# Editing a nanobody against an archaeal acyl-CoA thioesterase

The surface covered by this nanobody lay mainly on two helical stretches of its target, an archaeal acyl-CoA thioesterase. One offered an alanine, an isoleucine and some exposed backbone just before a loop. The other displayed a tyrosine and a phenylalanine among polar and charged neighbours.

Target sequence: MQSHFMNEFVYKYRVAWVDTDALGVMHFSNYFRICERTEEEFMRAIGLSFDPSHKVSLPRVKAECTFKYPLRYNDEAIITMKLKEIGRKHMKYSFEIKNASNDIISASCEIVVVAINDQFKSIELPNELIYKIKSFFNEN

Starting nanobody: QLQLVESGGGLVQAGGSMRLSCAASGTSNIIEMGWHRQAPGKQRELVAKILEEATSYDDSVKGRFTISRDNTKNTVYLQMNSLKVEDTAVYYCAATIDYDTKNKYWGQGTQVTVSS

Predicted starting complex, target first:
Amino acid sequence: MQSHFMNEFVYKYRVAWVDTDALGVMHFSNYFRICERTEEEFMRAIGLSFDPSHKVSLPRVKAECTFKYPLRYNDEAIITMKLKEIGRKHMKYSFEIKNASNDIISASCEIVVVAINDQFKSIELPNELIYKIKSFFNEN
Amino acid sequence: QLQLVESGGGLVQAGGSMRLSCAASGTSNIIEMGWHRQAPGKQRELVAKILEEATSYDDSVKGRFTISRDNTKNTVYLQMNSLKVEDTAVYYCAATIDYDTKNKYWGQGTQVTVSS
Repeated sequence: MQSHFMNEFVYKYRVAWVDTDALGVMHFSNYFRICERTEEEFMRAIGLSFDPSHKVSLPRVKAECTFKYPLRYNDEAIITMKLKEIGRKHMKYSFEIKNASNDIISASCEIVVVAINDQFKSIELPNELIYKIKSFFNEN
Repeated sequence: QLQLVESGGGLVQAGGSMRLSCAASGTSNIIEMGWHRQAPGKQRELVAKILEEATSYDDSVKGRFTISRDNTKNTVYLQMNSLKVEDTAVYYCAATIDYDTKNKYWGQGTQVTVSS
């Protein structure tokens, strides 16, 4: 049986001058940064405390984007994050990045994170994190 | 033991507004609070829930209902605007206090009746 997740997290970001390249469009690398910012805002919203003494890190082990239409300076991007997978040791998020003014999809992205300890060994996700993630995304 | 006490229900005309309250007592370790409802002949369904600052809503109430929480009083509120006859139900407060067992605690419920 596959889990089905019904909810999504939405973040809005206005493309800054510093985000653009010489042609006035958002540099491809900055798409990954706004995906990460979206995840960061989500984690903040569910009360994930940042604490250097924590034994768990969530490095990105895979990140990909398919670029479909440029974002330009001062465009408002709507980033919709969904949970695609959550296992014992990993999570996969998908992101749809859309221009708010014209509803055109600019990019579709996926990011995979894994839980590791301070010795860089994979470990299980903490129960608190699993509960908060599944609760928000309405796993049934 | 954790106790949940709902208040604020009653009769309201369609298009009207109502605010439900649920006060929790007995522990300070409440992880998540929310509202469920059960209409006659239907199963209990999630309406809204809040965990820290993150809120989640059933599609049927998005844009009309707002859940909020006062952590200093362990109280959760449901502001219901633009009420419809189909919102008529018994509304139950729910709380979770343990990440591992996921046991939910329930209030006794409060009747909300929306007349046309």

Every structure and every effect on binding described here came from computation, with nothing measured at the bench. Residues are numbered sequentially along each chain, without an antibody numbering scheme, and all edits were to the binder.

All three of the binder's recognition loops reached the target in the starting model. In CDR1, Ile31 rested on target Tyr131, while Glu32 hydrogen-bonded to target Tyr131 and Ser135. CDR2 bridged the two helices, with the backbone of Glu53 and Ala54 bonded to that of target Ala45. In CDR3, Thr96, Tyr99 and Lys102 gathered around target Tyr131. This design was the first running best.

## Round 1: p.Leu51Pro/p.Glu53Asp

In the p.Leu51Pro/p.Glu53Asp variant, the binder's predicted hold on the target was far weaker. Binder Leu51 had nestled against target Ile46, Tyr131 and Lys132, and Glu53 had paired backbones with target Ala45. The variant could not be placed reliably. Proline may have removed a hydrophobic bridge and bent CDR2, though the shorter acid could also have contributed.

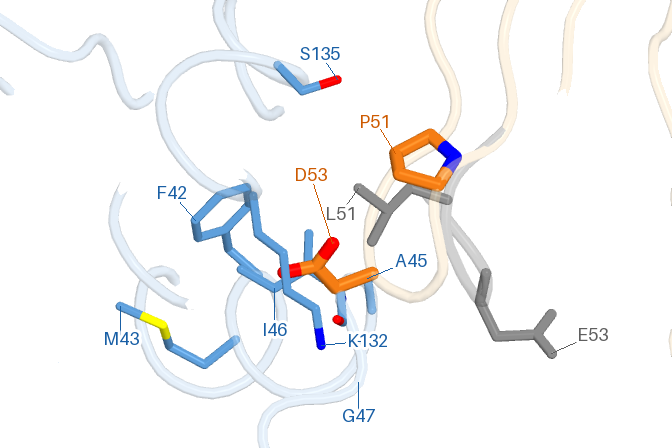
The p.Leu51Pro/p.Glu53Asp variant is laid onto the earlier pose, with old side chains gray, new ones orange, and target residues including Ala45, Ile46 and Lys132 blue. Throughout, dashed lines are the polar contacts of just the one model drawn; only those that persist from model to model count as bonds in the text.

## Round 2: p.Glu52Asp/p.Thr96Ile

Following p.Glu52Asp/p.Thr96Ile, the target was expected to be bound far worse than by the running best. Binder Glu52 had lain against target Ile46 and Gly47, and Thr96 had hydrogen-bonded to target Tyr131. Aspartate has less reach and isoleucine lacks a hydroxyl, so either might have hurt. No dependable structure emerged.

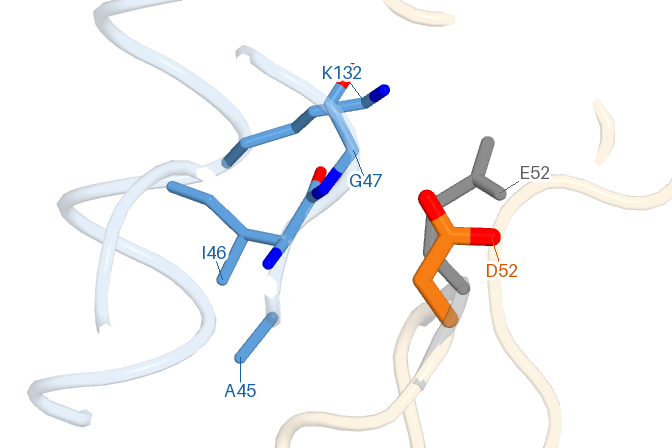
The p.Glu52Asp edit is shown with target Ala45, Ile46, Gly47 and Lys132.

## Round 3: p.Ile31Leu

Our model suggested that p.Ile31Leu hindered recognition of the target. Binder Ile31 had leaned on target Tyr131, and the leucine's contacts were uncertain. Both side chains are hydrophobic and equal in size, so the position of the branch probably mattered.

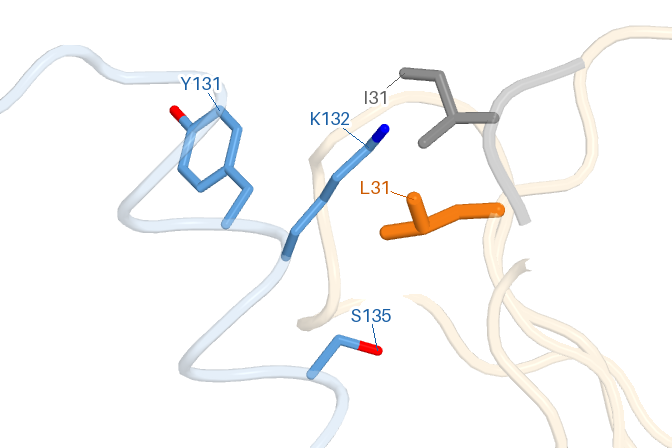
The p.Ile31Leu edit is shown with target Tyr131, Lys132 and Ser135.

## Round 4: p.Glu52Asp

Relative to the running best, p.Glu52Asp seemed to strongly disfavor complex formation in the model. With no second edit involved, removing one methylene was enough to leave the docking in doubt. The charge was unchanged, which suggested that glutamate's length helped it lie along target Ile46 and Gly47.

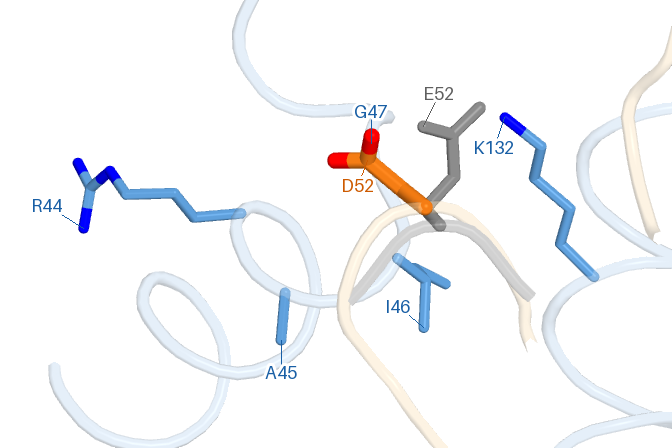
Target Arg44 through Gly47 and Lys132 are drawn around p.Glu52Asp.

## Round 5: p.Asp98Pro

Our calculations indicated that p.Asp98Pro disfavored complex formation with the target. Binder Asp98, in CDR3, had made no consistent contact, and the variant gave no trustworthy arrangement, so contacts did not explain the loss. Proline restricts the backbone and may have altered the loop's shape.

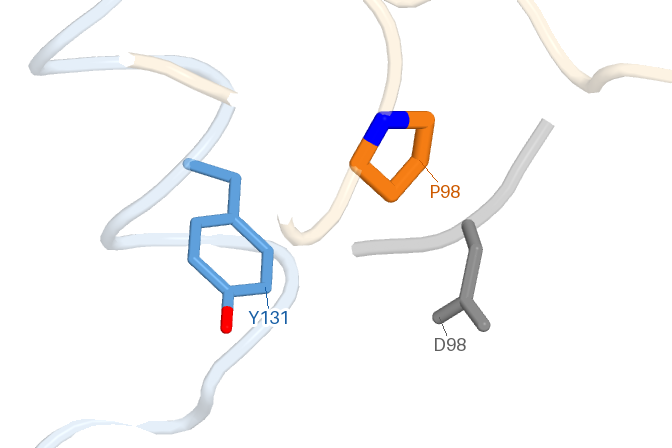
The p.Asp98Pro edit is shown with target Tyr131.

## Round 6: p.Ser56Arg/p.Tyr99Trp

When the binder took on p.Ser56Arg/p.Tyr99Trp, the predicted result was a large loss of binding. Ser56 in CDR2 had only grazed target Asn7, Phe136 and Asn138. Binder Tyr99 had hydrogen-bonded to target Glu128 and pressed against Tyr131 and Lys132 on the same helix. The new geometry was unresolved, but added bulk or the missing tyrosine hydroxyl could have been responsible.

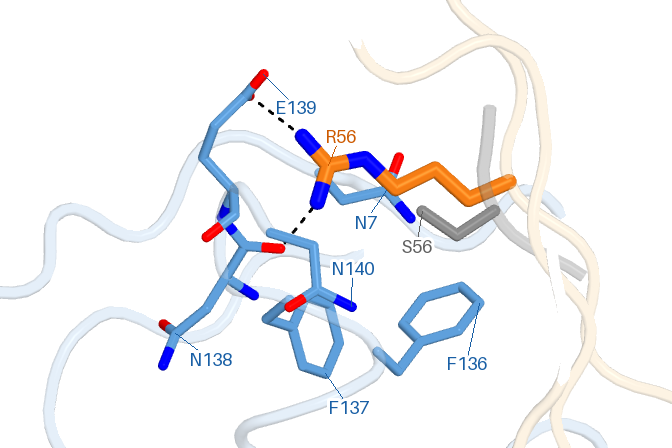
The p.Ser56Arg edit appears with target residues including Asn7, Phe136 and Asn138.

## Round 7: p.Ile31Leu/p.Thr55Arg

In the p.Ile31Leu/p.Thr55Arg variant, the binder's modelled hold on the target was weaker. Thr55 in CDR2 had brushed target Asn7 and Phe136, and neither new side chain could be located with confidence. The leucine beside target Tyr131 had already been unfavorable alone, so little could be concluded about the arginine.

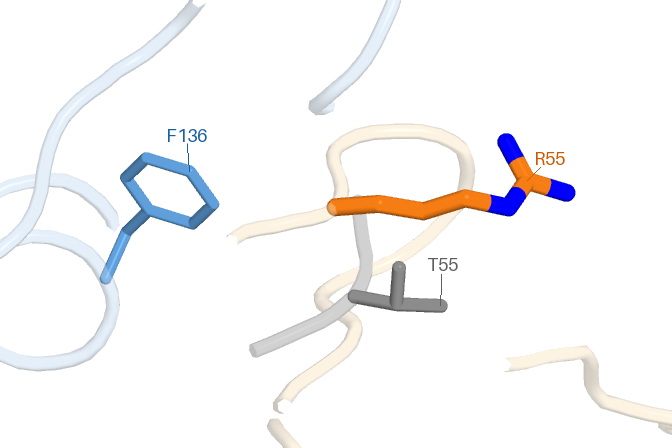
The p.Thr55Arg edit is shown with target Phe136.

## Round 8: p.Lys49Tyr

Following p.Lys49Tyr, the target was predicted to be bound worse than by the running best, still the starting design. Lys49 in CDR2 had hydrogen-bonded to target Ser135, including its backbone, and to target Asn138. The variant's placement was unclear, but a rigid ring presumably could not stand in for a flexible chain tipped with a charged hydrogen-bond donor.

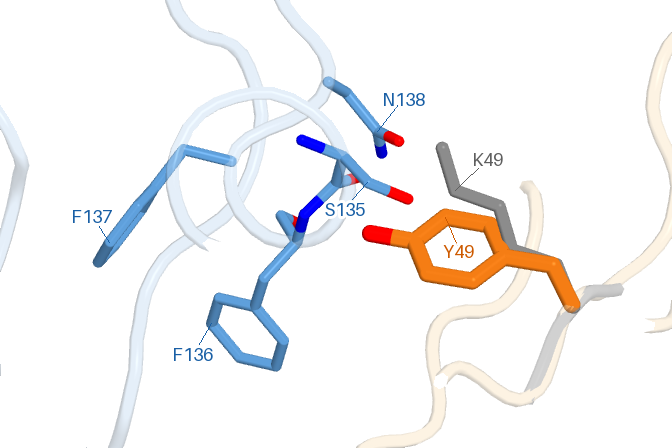
The p.Lys49Tyr variant is laid onto the earlier pose beside target Ser135 through Asn138.

## Round 9: p.Ser56Ala

Our model suggested that p.Ser56Ala enhanced recognition of the target, and this variant became the running best. Where serine had skimmed the surface, alanine settled against target Asn7 and Phe136. Shedding the hydroxyl probably made it a better neighbour for the nonpolar ring.

The binder also shifted. Its Ile31 and Glu32 came to rest on target Ser135, and its Lys49 traded a hydrogen bond to that serine for one to the backbone of target Phe136. Target Tyr131 lost its bond to binder Glu32 and its contact with binder Leu51.

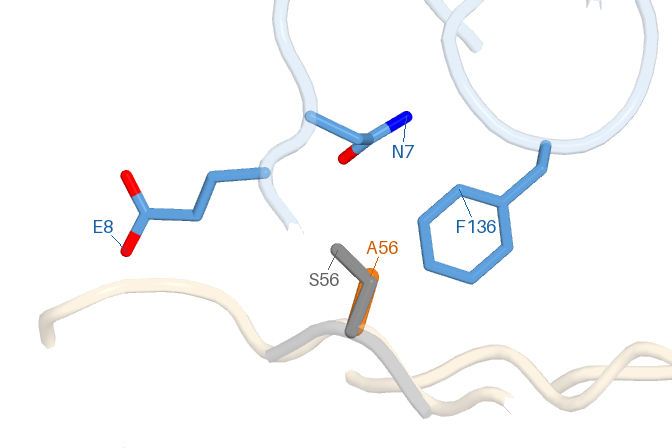
For p.Ser56Ala, the old binder is laid onto the new pose beside target Asn7, Glu8 and Phe136.

## Round 10: p.Thr96Ser/p.Thr101Ser

Relative to the running best, p.Thr96Ser/p.Thr101Ser seemed to make the computed complex far less favorable. In the shifted pose, binder Thr96 had lightly touched target Ser135, while Thr101 had sat against target Tyr131. Serine keeps the hydroxyl but drops a methyl, possibly costing packing or loosening CDR3. There was no reliable structure to check either idea.

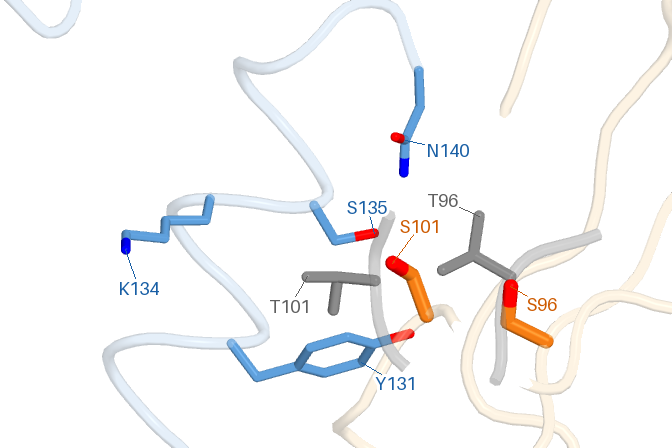
The p.Thr96Ser/p.Thr101Ser edits are shown with target Tyr131, Lys134, Ser135 and Asn140.

## Round 11: p.Glu52Trp/p.Glu53Trp

Our calculations indicated that p.Glu52Trp/p.Glu53Trp heavily disfavored complex formation. In the running best, binder Glu52 touched target Ile46 and formed a salt bridge with target Lys132, while Glu53 kept its backbone bond to target Ala45. No convincing docking remained. Tryptophan cannot form that salt bridge, and adjacent bulky rings may have disturbed the backbone pairing.

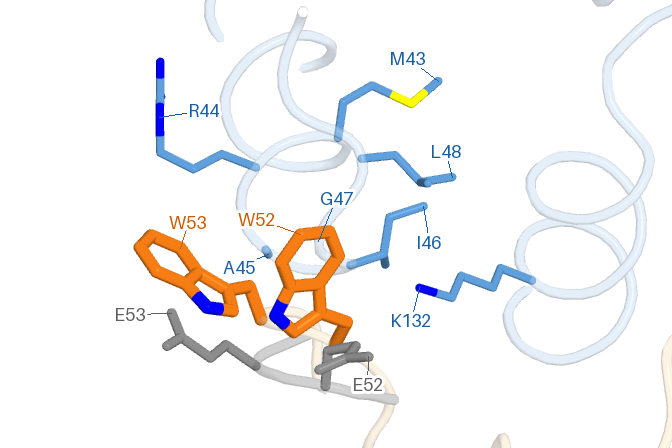
The p.Glu52Trp/p.Glu53Trp variant is laid onto the earlier pose near target Ala45, Ile46 and Lys132.

## Round 12: p.Ile31Asn/p.Ala54Tyr

Giving the binder p.Ile31Asn/p.Ala54Tyr brought a large predicted loss of binding. Its Ile31 had contacted target Tyr131 and Ser135, and its Ala54 had been tucked among target Phe9, Phe42 and Phe136. The variant's contacts could not be established. Tyrosine may have overfilled that aromatic niche, or polar asparagine may have been a poor partner for the target's tyrosine ring.

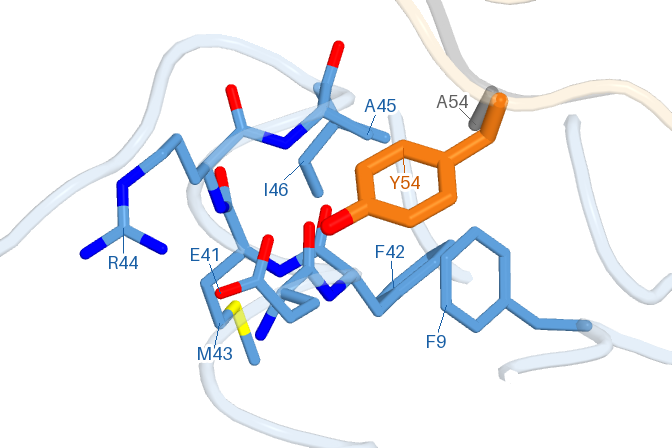
The p.Ala54Tyr edit is laid onto the earlier pose near target Phe9, Phe42 and Ala45.

## Round 13: p.Glu52Asp

In the p.Glu52Asp variant, now built on the Ala56 design, the binder's predicted hold was again far weaker. The complex was once more poorly defined. A shorter acid plausibly could not both lie against target Ile46 and reach target Lys132, as glutamate had.

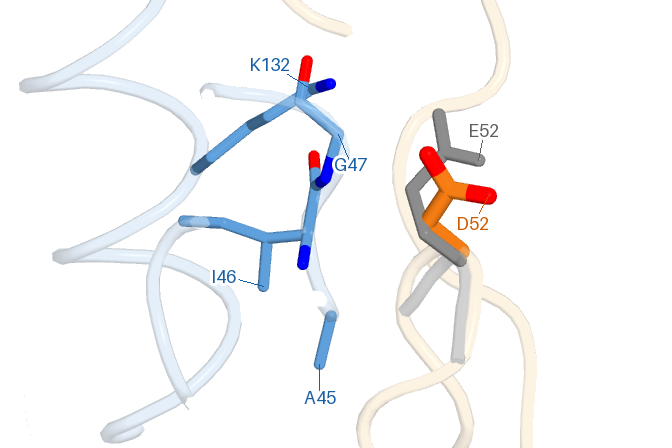
Target Ala45, Ile46, Gly47 and Lys132 are drawn beside p.Glu52Asp.

## Round 14: p.Ala56Val/p.Asp58Met

Following p.Ala56Val/p.Asp58Met, the target was expected to be bound better than by the running best, and both edits were carried forward. Binder Val56 kept alanine's contact with target Phe136, though not with target Asn7. Met58 in CDR2, like the aspartate before it, made no lasting contact. Valine's larger nonpolar surface may have suited the ring, but neither edit was tested alone.

The pose moved again, restoring the hydrogen bonds from binder Glu32 to target Tyr131 and from binder Lys49 to target Ser135. The contacts that binder Ile31, Glu32 and Lys49 had gained in round 9 were lost.

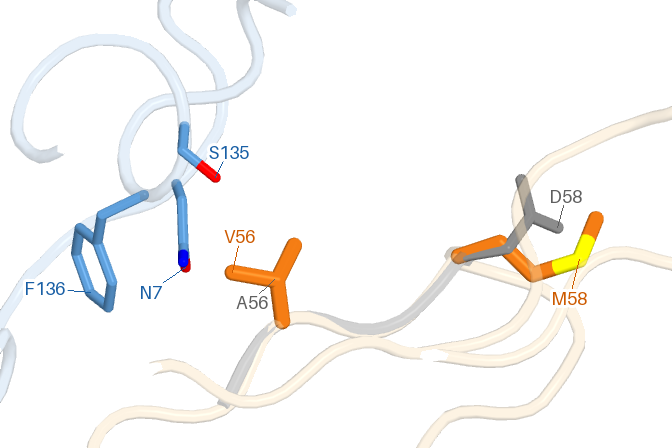
For p.Ala56Val/p.Asp58Met, the old binder is laid onto the new pose beside target Asn7, Ser135 and Phe136.

## Round 15: p.Lys104Arg

Our model suggested that p.Lys104Arg left recognition of the target about the same, and the edit was not kept. Lys104 in CDR3 had no regular partner, and arginine only just reached target Asn140. That fitted a charge-preserving swap at the rim of the interface.

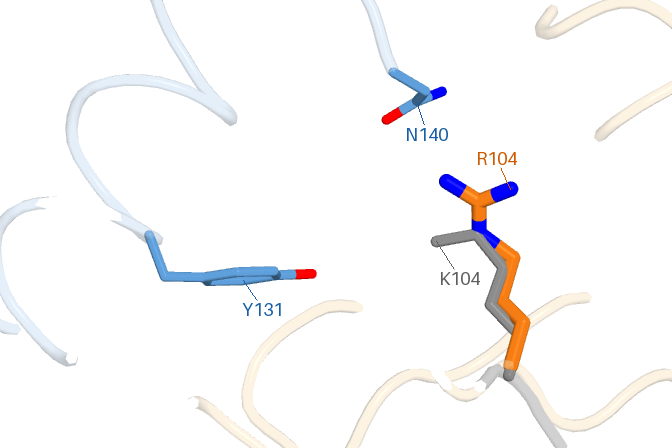
The p.Lys104Arg edit is shown with target Tyr131 and Asn140.

## Round 16: p.Leu51Ile/p.Val56Tyr

Relative to the running best, p.Leu51Ile/p.Val56Tyr seemed to sharply disfavor complex formation in the calculations. Binder Leu51 had spanned target Ile46, Lys132 and Ser135, with Val56 resting on target Phe136. The variant found no well-supported position. Isoleucine's branching may have fitted poorly between the helices, or tyrosine may have been too large.

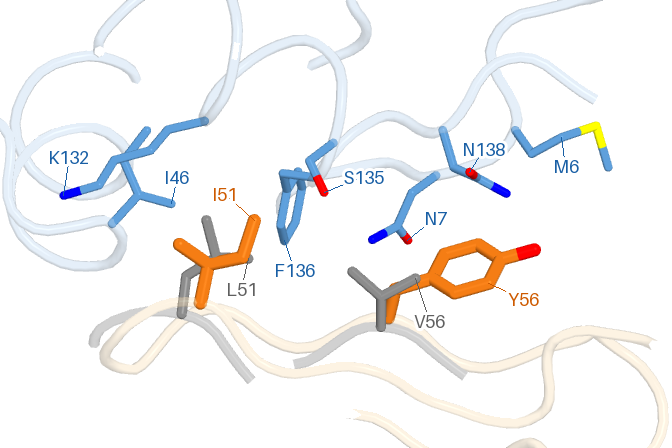
The p.Leu51Ile/p.Val56Tyr edits appear with target residues including Ile46, Lys132, Ser135 and Phe136.

## Round 17: p.Glu53Lys/p.Asp98Pro

Our calculations indicated that p.Glu53Lys/p.Asp98Pro favored complex formation, making this variant the running best. Binder Lys53 retained the bond to target Ala45, a backbone interaction that needs no particular side-chain charge, and Pro98 grazed target Glu128. Binder Glu52 gained its own backbone bond to target Ala45, and Ile31 gained contact with target Glu128. Meanwhile, binder Tyr99 let go of target Glu128 and Tyr131.

The proline had been unfavorable alone in round 5, but on a different background, so the gain could not be assigned to lysine alone.

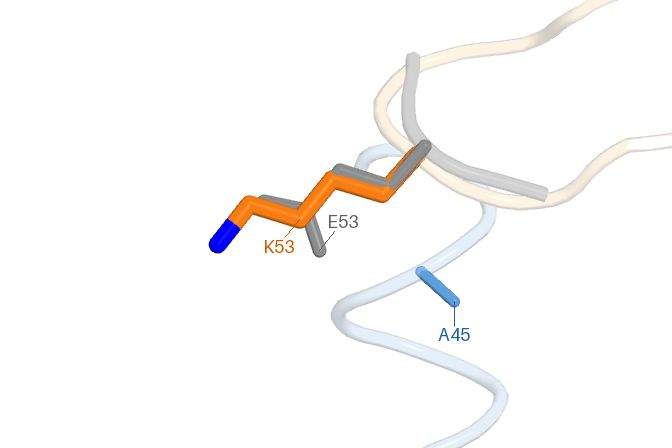
The p.Glu53Lys edit is shown with target Ala45.

## Round 18: p.Glu32Leu/p.Glu52Asp

When the binder took on p.Glu32Leu/p.Glu52Asp, the predicted result was a loss of binding, and neither edit was kept. Binder Leu32 touched target Ser135 but could not reproduce glutamate's hydrogen bonds to that serine and target Tyr131. Binder Asp52 stayed against target Ile46 and bonded to the backbone of target Gly47, but lost the pairing with target Ala45.

As the pose shifted, binder Lys49 gave up a bond to target Ser135 for the backbone of target Phe136 and Asn138, and binder Thr96 lost its bond to target Tyr131. The new contacts apparently did not make up for the disrupted polar network.

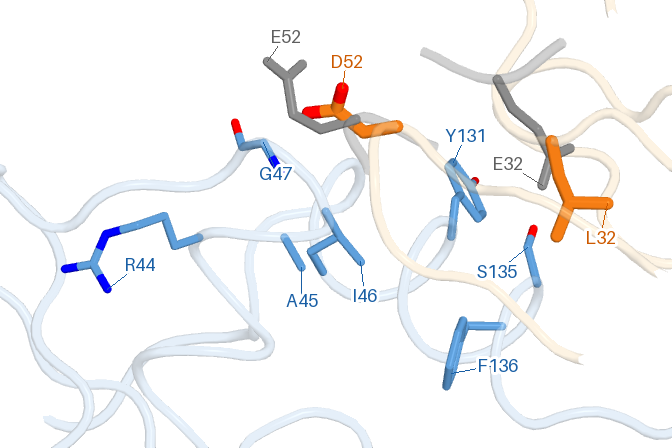
The p.Glu32Leu/p.Glu52Asp edits appear with target residues including Ala45, Gly47, Tyr131 and Ser135.

## The resulting design

The overall best came from round 17 and carried p.Glu53Lys/p.Ser56Val/p.Asp58Met/p.Asp98Pro relative to the start. It was predicted to bind far better than the starting nanobody, with moderate confidence in the modelled interface.

Final nanobody: QLQLVESGGGLVQAGGSMRLSCAASGTSNIIEMGWHRQAPGKQRELVAKILEKATVYMDSVKGRFTISRDNTKNTVYLQMNSLKVEDTAVYYCAATIPYDTKNKYWGQGTQVTVSS

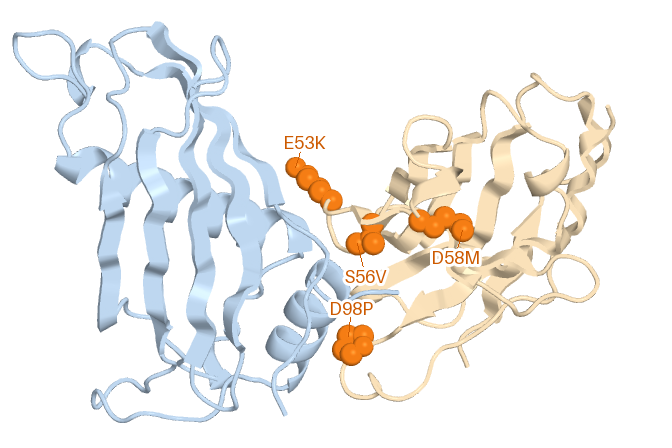
The whole final complex is shown with the target pale blue, the binder pale orange, and side chains that differ from the start as orange spheres.

## What this target wants from a binder

The predictions favored a CDR2 that bridged both helices, with binder Leu51 against target Ile46 and Lys132, and the backbone of binder positions 52 to 54 bonded to target Ala45. Glutamate was consistently preferred to aspartate at position 52, whereas position 53 could carry either charge. Facing target Phe136, the favored binder side chains were small and nonpolar: alanine at 54, and alanine or valine at 56.

Around target Tyr131 and Ser135, the best model combined packing from binder Ile31 and Thr101 with hydrogen bonds from binder Glu32, Lys49 and Thr96. The binder's Met58 and Pro98 arrived in favorable pairs, with no individual benefit shown.

The clearest things to avoid in the binder were aspartate at 52, leucine at 31 and tyrosine at 49, each predicted to weaken binding alone. Paired edits also cautioned against replacing Leu51, trimming the CDR3 threonines, or placing bulky side chains at 52 to 54 or at 56.